# Nanobody design against Streptococcus mitis PAI 1

The target was protease synthase and sporulation negative regulatory protein PAI 1 from Streptococcus mitis, possibly a single domain of it.

Target sequence: MCYKNFKMHEEYIAGFLKVNWGSAQTERELEDAFEIQRLYVLQKFQGFGLGKQLFEFALELATKNSFSWAWLGVWEHNTKAQAFYNRYGFEKFSQHHFMVGQKVDTDWLLRKKLR

Starting nanobody, numbered sequentially rather than by an antibody scheme: QVQLQESGGGLVAAGGSLRLSCAASGNLFIDSVLGWYRQAPGKERELVASINFDGITYYADSVKGRFTISRDNAKNTVYLAMASLKPEDTAVYYCAAGENHRNSPRLDSRGSKLYWGQGTQVTVSS

Here is the predicted structure of the unmutated complex.
């Protein structure tokens, strides 16, 4: 039986979620879209389903606010994150190239239709 | 108002080792990417190694296998362990910090604002 009770003089931050819409989005390839930009869970809190909870909260927020699309970028080599997003119906629709030194690096852009 | 404070540079014989450290302070986001650039005389500043908050790393081909980057998130400090040093590693090494982009270790001076340290000289003698 696992029960977590935080009696706090200071708040603990176990995870971080940043979402954007309108002009705040980091890419503007989709109309009427909701970006999930950052989703992190501190390593010591991983395995408690918090990442899934934060992601589902973001999708619920996008649906409640009637966006047509949810989208995100993911580094091309982060295959674990890609698999996670695919399970929620996100599919690659574009990519964005960057230079790191003299090497090309690539983010995949994934989207999910919400309505 | 980000401050990056470097230490550990110096003179070392070829084949030797050095360990650089850089403490970051100020209004830097906890999920920032940290790393090092270097600049040899007459050359452009180049990315050497970087590490994101989750510990995912990038290394330039010229240092891969010889240098190891690590970070202590509690101290917001990044380290570069340099081994098997060569004369071509001689440069001013700059600590750098940048915004986390898509959970990559990317630390790119184009398109994003980077914060820079003062630089520390590493000289590898033959």
């Amino acid at each position: 039986m696992c029960y977590k009770n935080f009696k706090m003089h200071e708040e603990y931050i176990a995870g971080f979620l940043k979402v954007n819409w309108g002009s705040a989005q980091t890419e503007r390839e989709l109309e009427d879209a909701f970006e999930i930009q950052r989703l992190y869970v501190l390593q010591k809190f991983q395995g408690f389903g918090l990442g899934k909870q934060l992601f589902e909260f973001a999708l619920e927020l996008a649906t409640k606010n009637s966006f047509s699309w949810a989208w995100l970028g993911v580094w091309e080599h982060n295959t674990k994150a890609q698999a996670f997003y695919n399970r929620y119906g996100f599919e690659k629709f574009s990519q964005h190239h960057f230079m790191v030194g003299q090497k090309v690096d690539t983010d995949w852009l994934l989207r999910k239709k919400l309505r | 108002q980000v401050q990056l404070q470097e230490s550990g540079g110096g003179l070392v014989a070829a084949g030797g080792s050095l360990r650089l450290s850089c403490a970051a302070s100020g209004n830097l986001f906890i999920d920032s990417v940290l790393g090092w650039y270097r600049q040899a005389p007459g050359k452009e500043r180049e990315l050497v190694a970087s590490i994101n908050f989750d510990g995912i790393t990038y290394y330039a081909d010229s240092v891969k296998g010889r240098f190891t980057i690590s970070r202590d998130n509690a101290k917001n400090t990044v380290y570069l362990a340099m081994a098997s040093l060569k004369p071509e590693d001689t440069a001013v090494y700059y600590c750098a910090a940048g915004e986390n982009h898509r959970n990559s270790p990317r630390l790119d001076s184009r398109g994003s604002k980077l914060y820079w340290g003062q630089g520390t000289q590493v000289t590898v003698s033959s």

All structures and outcomes here are computational predictions, not assay results.

## 1. Position 105

P to A at position 105 in CDR3 was a probable impairment to binding. The proline had packed against target W75, and the alanine variant had no reliable pose. Proline offers a ring for packing and also restrains the backbone, and either may have mattered.

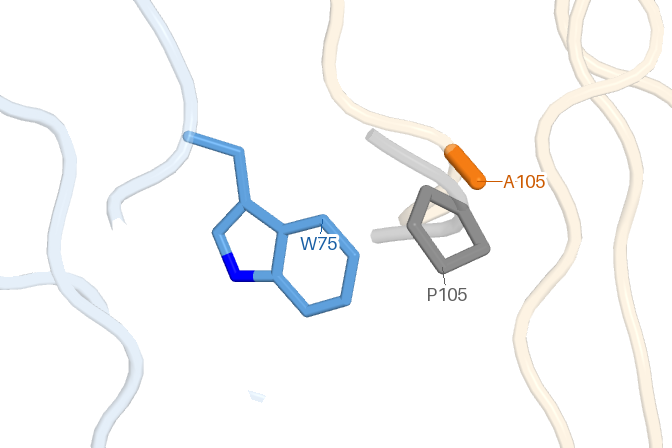
P to A at position 105 beside target W75, with the old side chain gray, the new one orange and target residues blue. Dashes in these pictures mark polar contacts in a single prediction; the discussion ignores those that don't recur across predictions.

## 2. Positions 99 and 103

When E to R at position 99 and N to L at position 103 were applied to CDR3, predicted binding went down. The glutamate had only grazed target Q37 and R38, and the asparagine target N78. No dependable pose emerged, and such marginal contacts did not explain why.

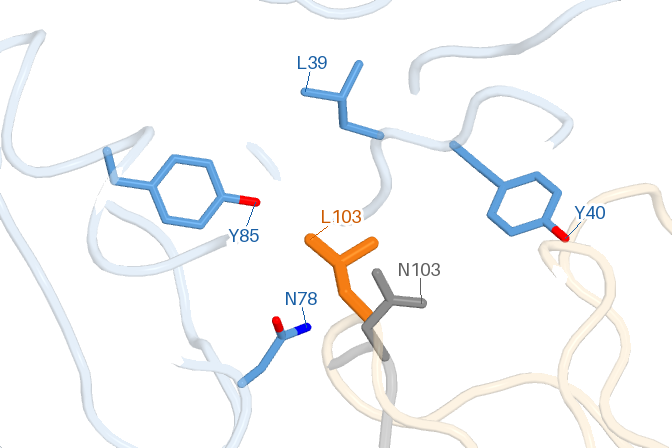
N to L at position 103, with target L39, Y40, N78 and Y85.

## 3. Position 100

With N to F at position 100 in CDR3, predicted binding was reduced. The asparagine had made no stable target contact, yet the variant could not be placed confidently. A bulky aromatic ring may have disturbed the loop's shape.

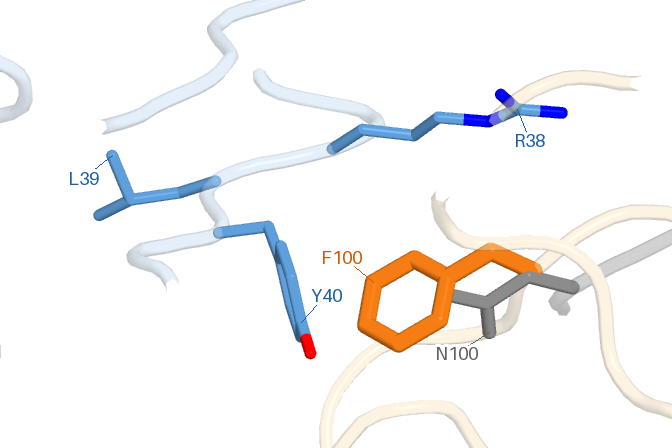
N to F at position 100, with target R38, L39 and Y40.

## 4. Position 56

In this binder, I to L at position 56 in CDR2 boosted predicted binding and gave a new running best. Leucine kept isoleucine's packing on target W75 and also reached target N78, perhaps because it branches farther from the backbone. The gain came despite binder H101 losing its hydrogen bond to target D107.

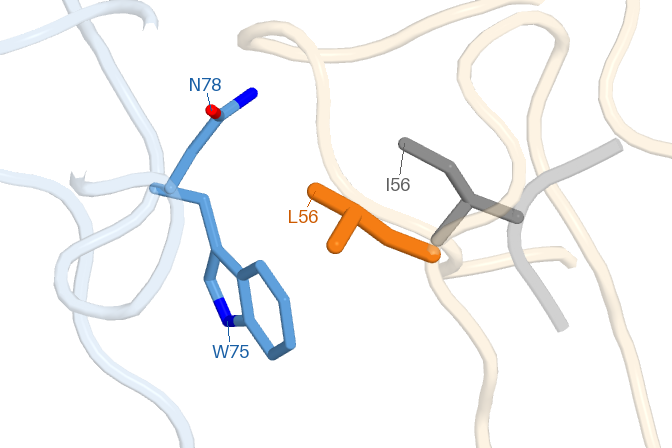
I to L at position 56, with target W75 and N78.

## 5. Positions 106 and 110

R to A at position 106 with R to N at position 110, both in CDR3, was a probable large impairment. Binder R106 had packed on target F98 and V100 and formed salt bridges with target D105 and D107, while binder R110 had packed on the same F98. No reliable pose remained. Removing positive charge beside the aspartates was a plausible cause, though the mutations were not separated.

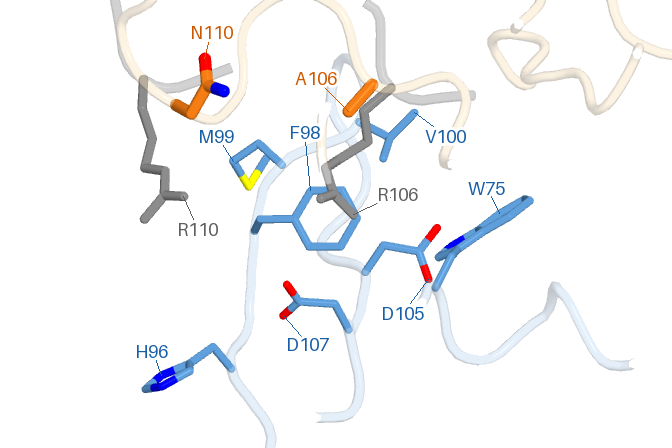
R to A at position 106 and R to N at position 110, with target residues including F98, V100, D105 and D107.

## 6. Position 53

When F to Y at position 53 was applied to CDR2, predicted binding went up, and the mutation was kept. Phenylalanine had packed on target Y40. Tyrosine packed on target L42 and hydrogen-bonded to the backbone of target Q43, suggesting that its hydroxyl added a polar anchor. Binder N73 also gained a hydrogen bond to that glutamine, and binder R106 gained packing on target D105.

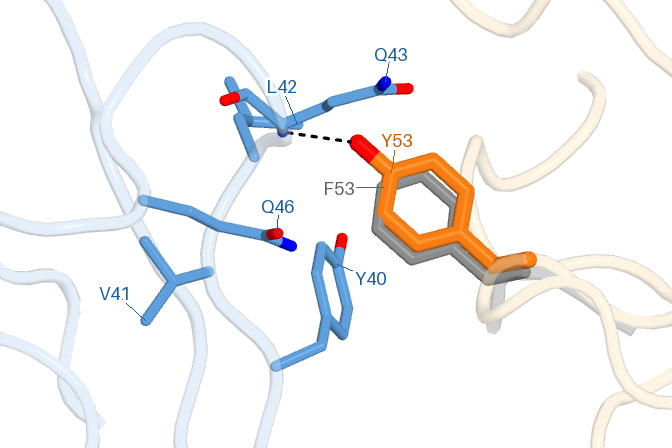
F to Y at position 53, with target Y40, V41, L42, Q43 and Q46.

## 7. Position 54

With D to S at position 54 in CDR2, modelled binding was reduced. The aspartate had only brushed target Q46, and serine made no lasting contact. Binder E99 gained a salt bridge with target R38, but binder Y53 and N73 lost their hydrogen bonds to target Q43, as did binder N103 to target N78. The aspartate may have helped position its neighbors.

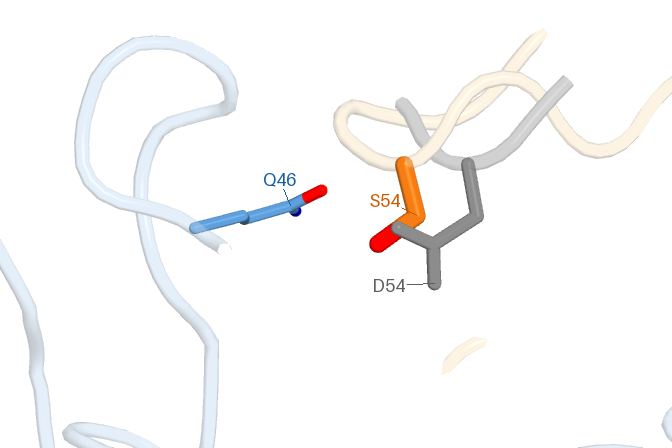
D to S at position 54, with target Q46.

## 8. Positions 101 and 102

H to K at position 101 with R to W at position 102 boosted predicted binding, and this CDR3 pair entered the running best. The histidine had lacked stable contacts, whereas lysine packed on target T26, formed a salt bridge with target E27 and hydrogen-bonded to target Q37 and H96.

The arginine had formed salt bridges with target E27 and D107. Tryptophan gave these up but packed broadly on target E27, W71, G73, H96, F98, D107 and L109, with hydrogen bonds to target T26, E35 and R38. The pose shifted, and binder Y53 lost its bond to target Q43. Lysine seemingly took over the charge pairing while tryptophan covered a partly hydrophobic surface, but neither was tested alone.

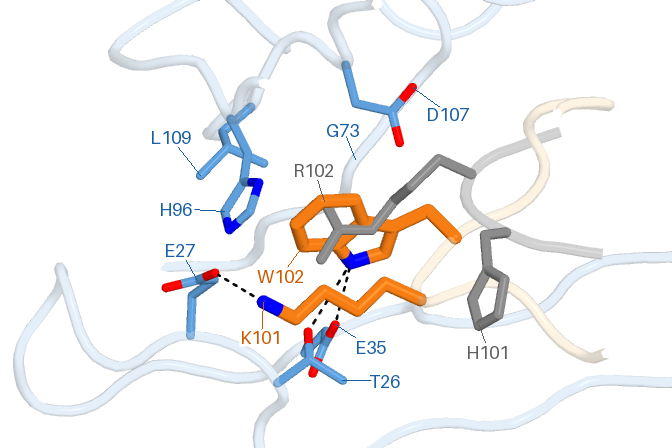
H to K at position 101 and R to W at position 102, with target T26, E27, E35, G73, H96, D107 and L109.

## 9. Positions 53 and 58

Y to V at position 53 with Y to H at position 58, both in CDR2, was a probable impairment. Binder Y53 had spanned target Y40, V41 and L42, of which valine reached only Y40. Histidine scarcely met target V100, where binder Y58 had packed, and binder D31 lost its packing on target Y40. Both smaller side chains apparently covered too little surface.

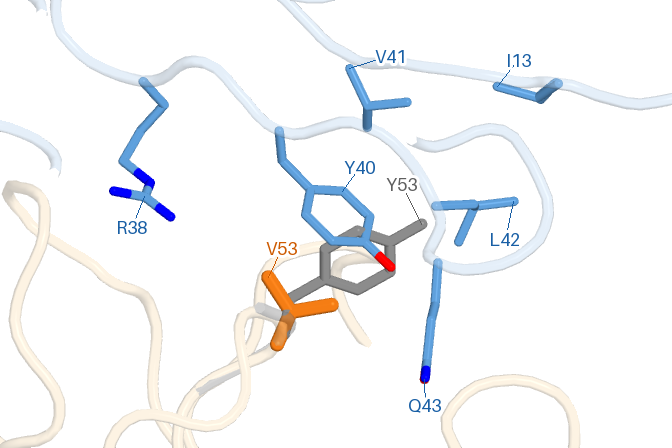
Y to V at position 53, with target residues including Y40, V41, L42 and Q43.

## 10. Positions 53 and 100

When Y to N at position 53 and N to L at position 100 were applied, predicted binding went down sharply. Like valine, asparagine at 53 kept only target Y40, and binder D31 again lost its packing there. Leucine barely reached target R38, with which binder N100 had by then formed a backbone hydrogen bond. Either loss could have contributed.

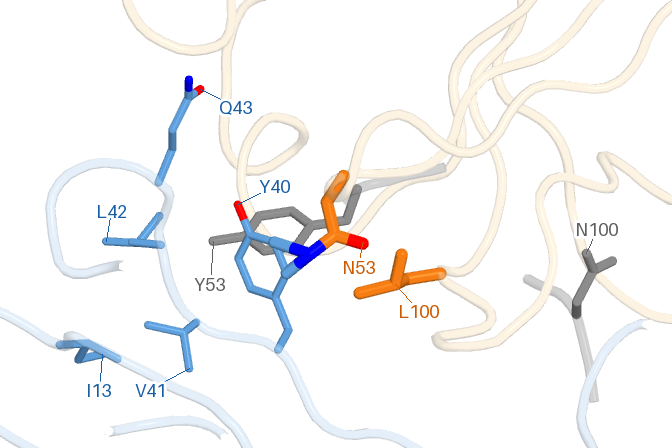
Y to N at position 53 and N to L at position 100, with target I13, Y40, V41, L42 and Q43.

## 11. Positions 99 and 112

With E to R at position 99 and S to T at position 112 in CDR3, predicted binding was enhanced, and both were carried forward. Arginine traded a salt bridge with target R38 for packing against it, putting like charges close together. Neither residue at 112 made steady target contact.

The local chemistry did not explain the gain, which may have arisen elsewhere: binder Y53 and N73 hydrogen-bonded to target Q43, and binder Y58 packed on target D105. The same arginine had appeared in step 2 with a different partner and background, so its own effect remained unclear.

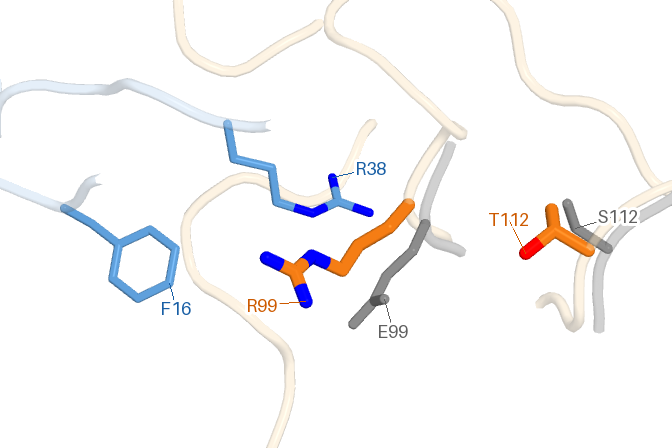
E to R at position 99 and S to T at position 112, with target F16 and R38.

## 12. Positions 58 and 104

Y to A at position 58 with S to T at position 104 greatly reduced predicted binding. Alanine lost the tyrosine's packing on target V100 and D105. In CDR3, threonine still packed on target W75 but lacked serine's hydrogen bond to target D107. Binder L47 also lost target V100, and binder N73 lost its bond to target Q43. The blame could not be divided between the mutations.

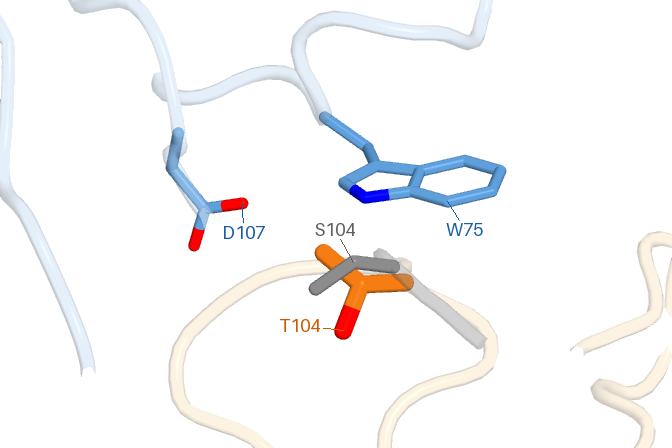
S to T at position 104, with target W75 and D107.

## 13. Position 106

R to H at position 106 was a probable large impairment. Histidine kept the packing on target F98, V100 and D105, added target W75 and hydrogen-bonded to the D105. However, both salt bridges vanished, as did the binder's hydrogen bonds to target Q43. Together with step 5, this suggested that a shorter, mostly neutral side chain could not replace arginine beside the aspartates.

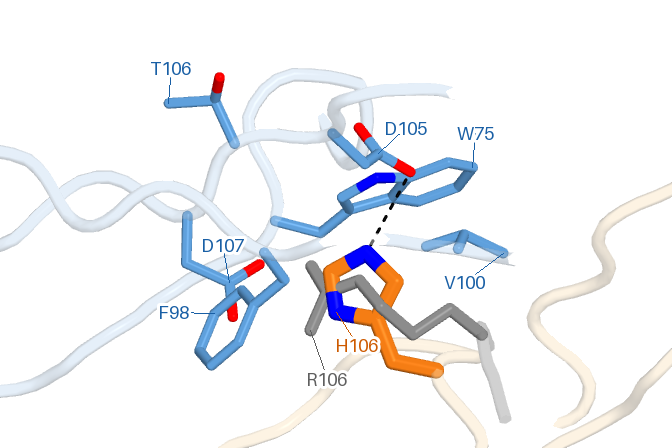
R to H at position 106, with target W75, F98, V100, D105, T106 and D107.

## 14. Position 104

When S to I at position 104 was applied, expected binding fell steeply. Serine had packed on target W75 and hydrogen-bonded to target D107, and isoleucine left no credible pose. Its branched side chain cannot make that bond and may have crowded the site.

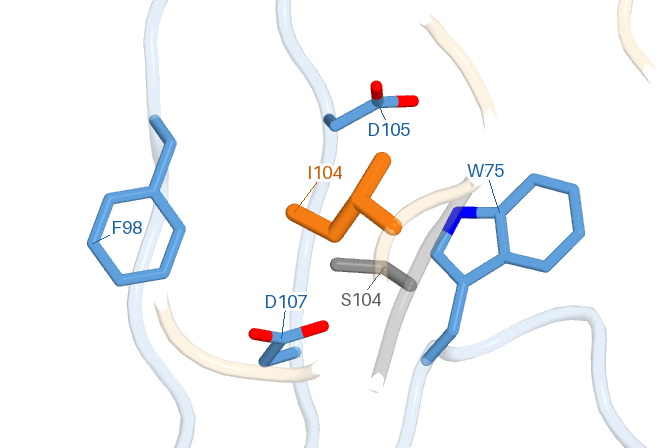
S to I at position 104, with target W75, F98, D105 and D107.

## 15. Positions 56 and 104

With L to I at position 56 and S to R at position 104, predicted binding was greatly reduced. The restored isoleucine only grazed target N78, where leucine had packed. Arginine replaced serine's hydrogen bond with salt bridges to target D105 and D107 and packed on target W75 and F98. Yet binder L47 and Y58 lost target V100, and binder Y53 lost its bond to target Q43. Extra bulk at 104 may have displaced the binder, though the reversal of step 4 could also have contributed.

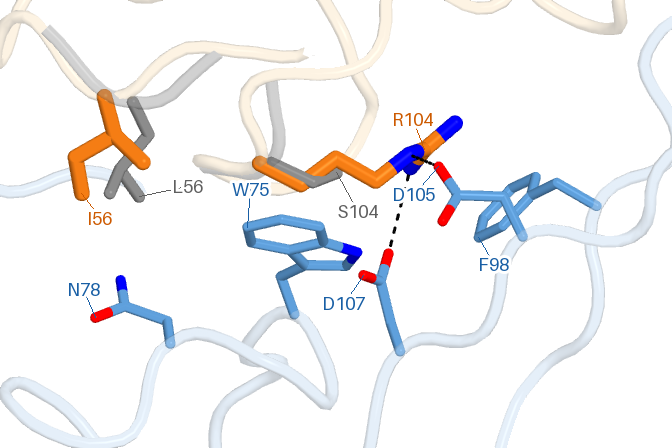
L to I at position 56 and S to R at position 104, with target W75, N78, F98, D105 and D107.

## 16. Position 107

In this binder, L to Y at position 107 in CDR3 severely reduced predicted binding. The leucine had made only glancing contact with target V100, yet the variant had no trustworthy pose. The contacts offered no explanation, although the leucine may have supported the loop.

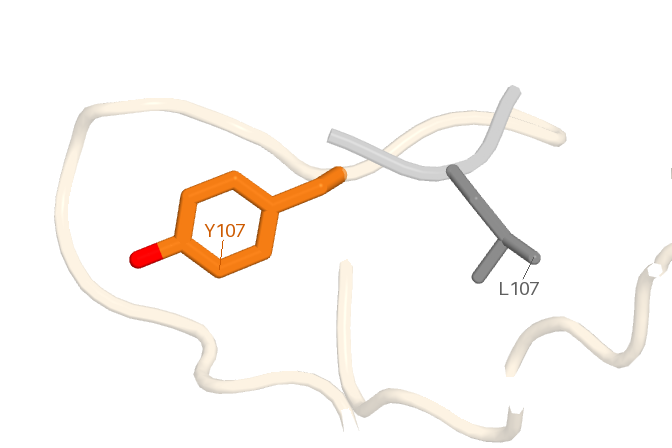
L to Y at position 107, laid onto the earlier design's pose, with no target residue near enough to draw.

## 17. Positions 101 and 102

K to R at position 101 with W to Y at position 102 was a probable large impairment. Arginine kept the salt bridge with target E27 but lost the backbone hydrogen bond to target Q37. Tyrosine hydrogen-bonded to that E27 and still packed on target G73, D107 and L109, but lost target W71, H96 and F98 and the bonds to target T26 and E35. The smaller ring was a likely cause, though it was not isolated.

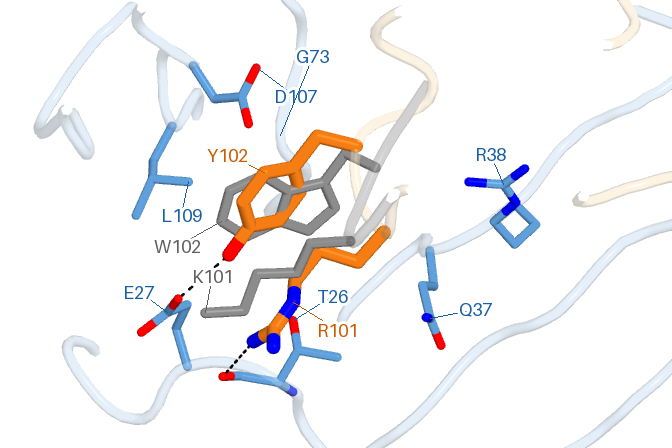
K to R at position 101 and W to Y at position 102, with target T26, E27, Q37, R38, G73, D107 and L109.

## The best design and what the target favors

The best design came from step 11 and combined the mutations of steps 4, 6, 8 and 11. It was predicted to bind far better than the start, with a confidently modelled interface.

Final sequence: QVQLQESGGGLVAAGGSLRLSCAASGNLFIDSVLGWYRQAPGKERELVASINYDGLTYYADSVKGRFTISRDNAKNTVYLAMASLKPEDTAVYYCAAGRNKWNSPRLDSRGTKLYWGQGTQVTVSS

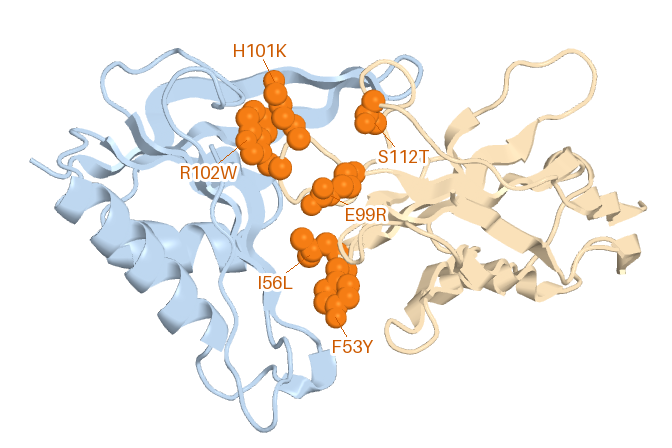
The final complex, with the target pale blue, the binder pale orange and side chains that differ from the start as orange spheres.

The predictions favored an interface centered on CDR3. It had a large aromatic, binder W102, against target W71, G73, H96, F98 and L109, with positive charges from binder K101 at target E27 and binder R106 at target D105 and D107. Small, polar binder S104 and rigid P105 sat against target W75.

In CDR2, they favored tyrosine at 53 for target Y40, L42 and Q43, leucine at 56 for target N78, and tyrosine at 58 for target V100 and D105. Binder D31 and D61 formed salt bridges with target R38 and K103, respectively, in both the starting and final designs, though neither was mutated.

The predictions argued against smaller side chains at binder positions 53, 58 and 102, mostly on evidence from paired mutations, and against enlarging 104 or removing the charge at 106. They also favored leaving binder D54, N100 and L107 alone, since replacing a residue with little target contact could still weaken modelled binding.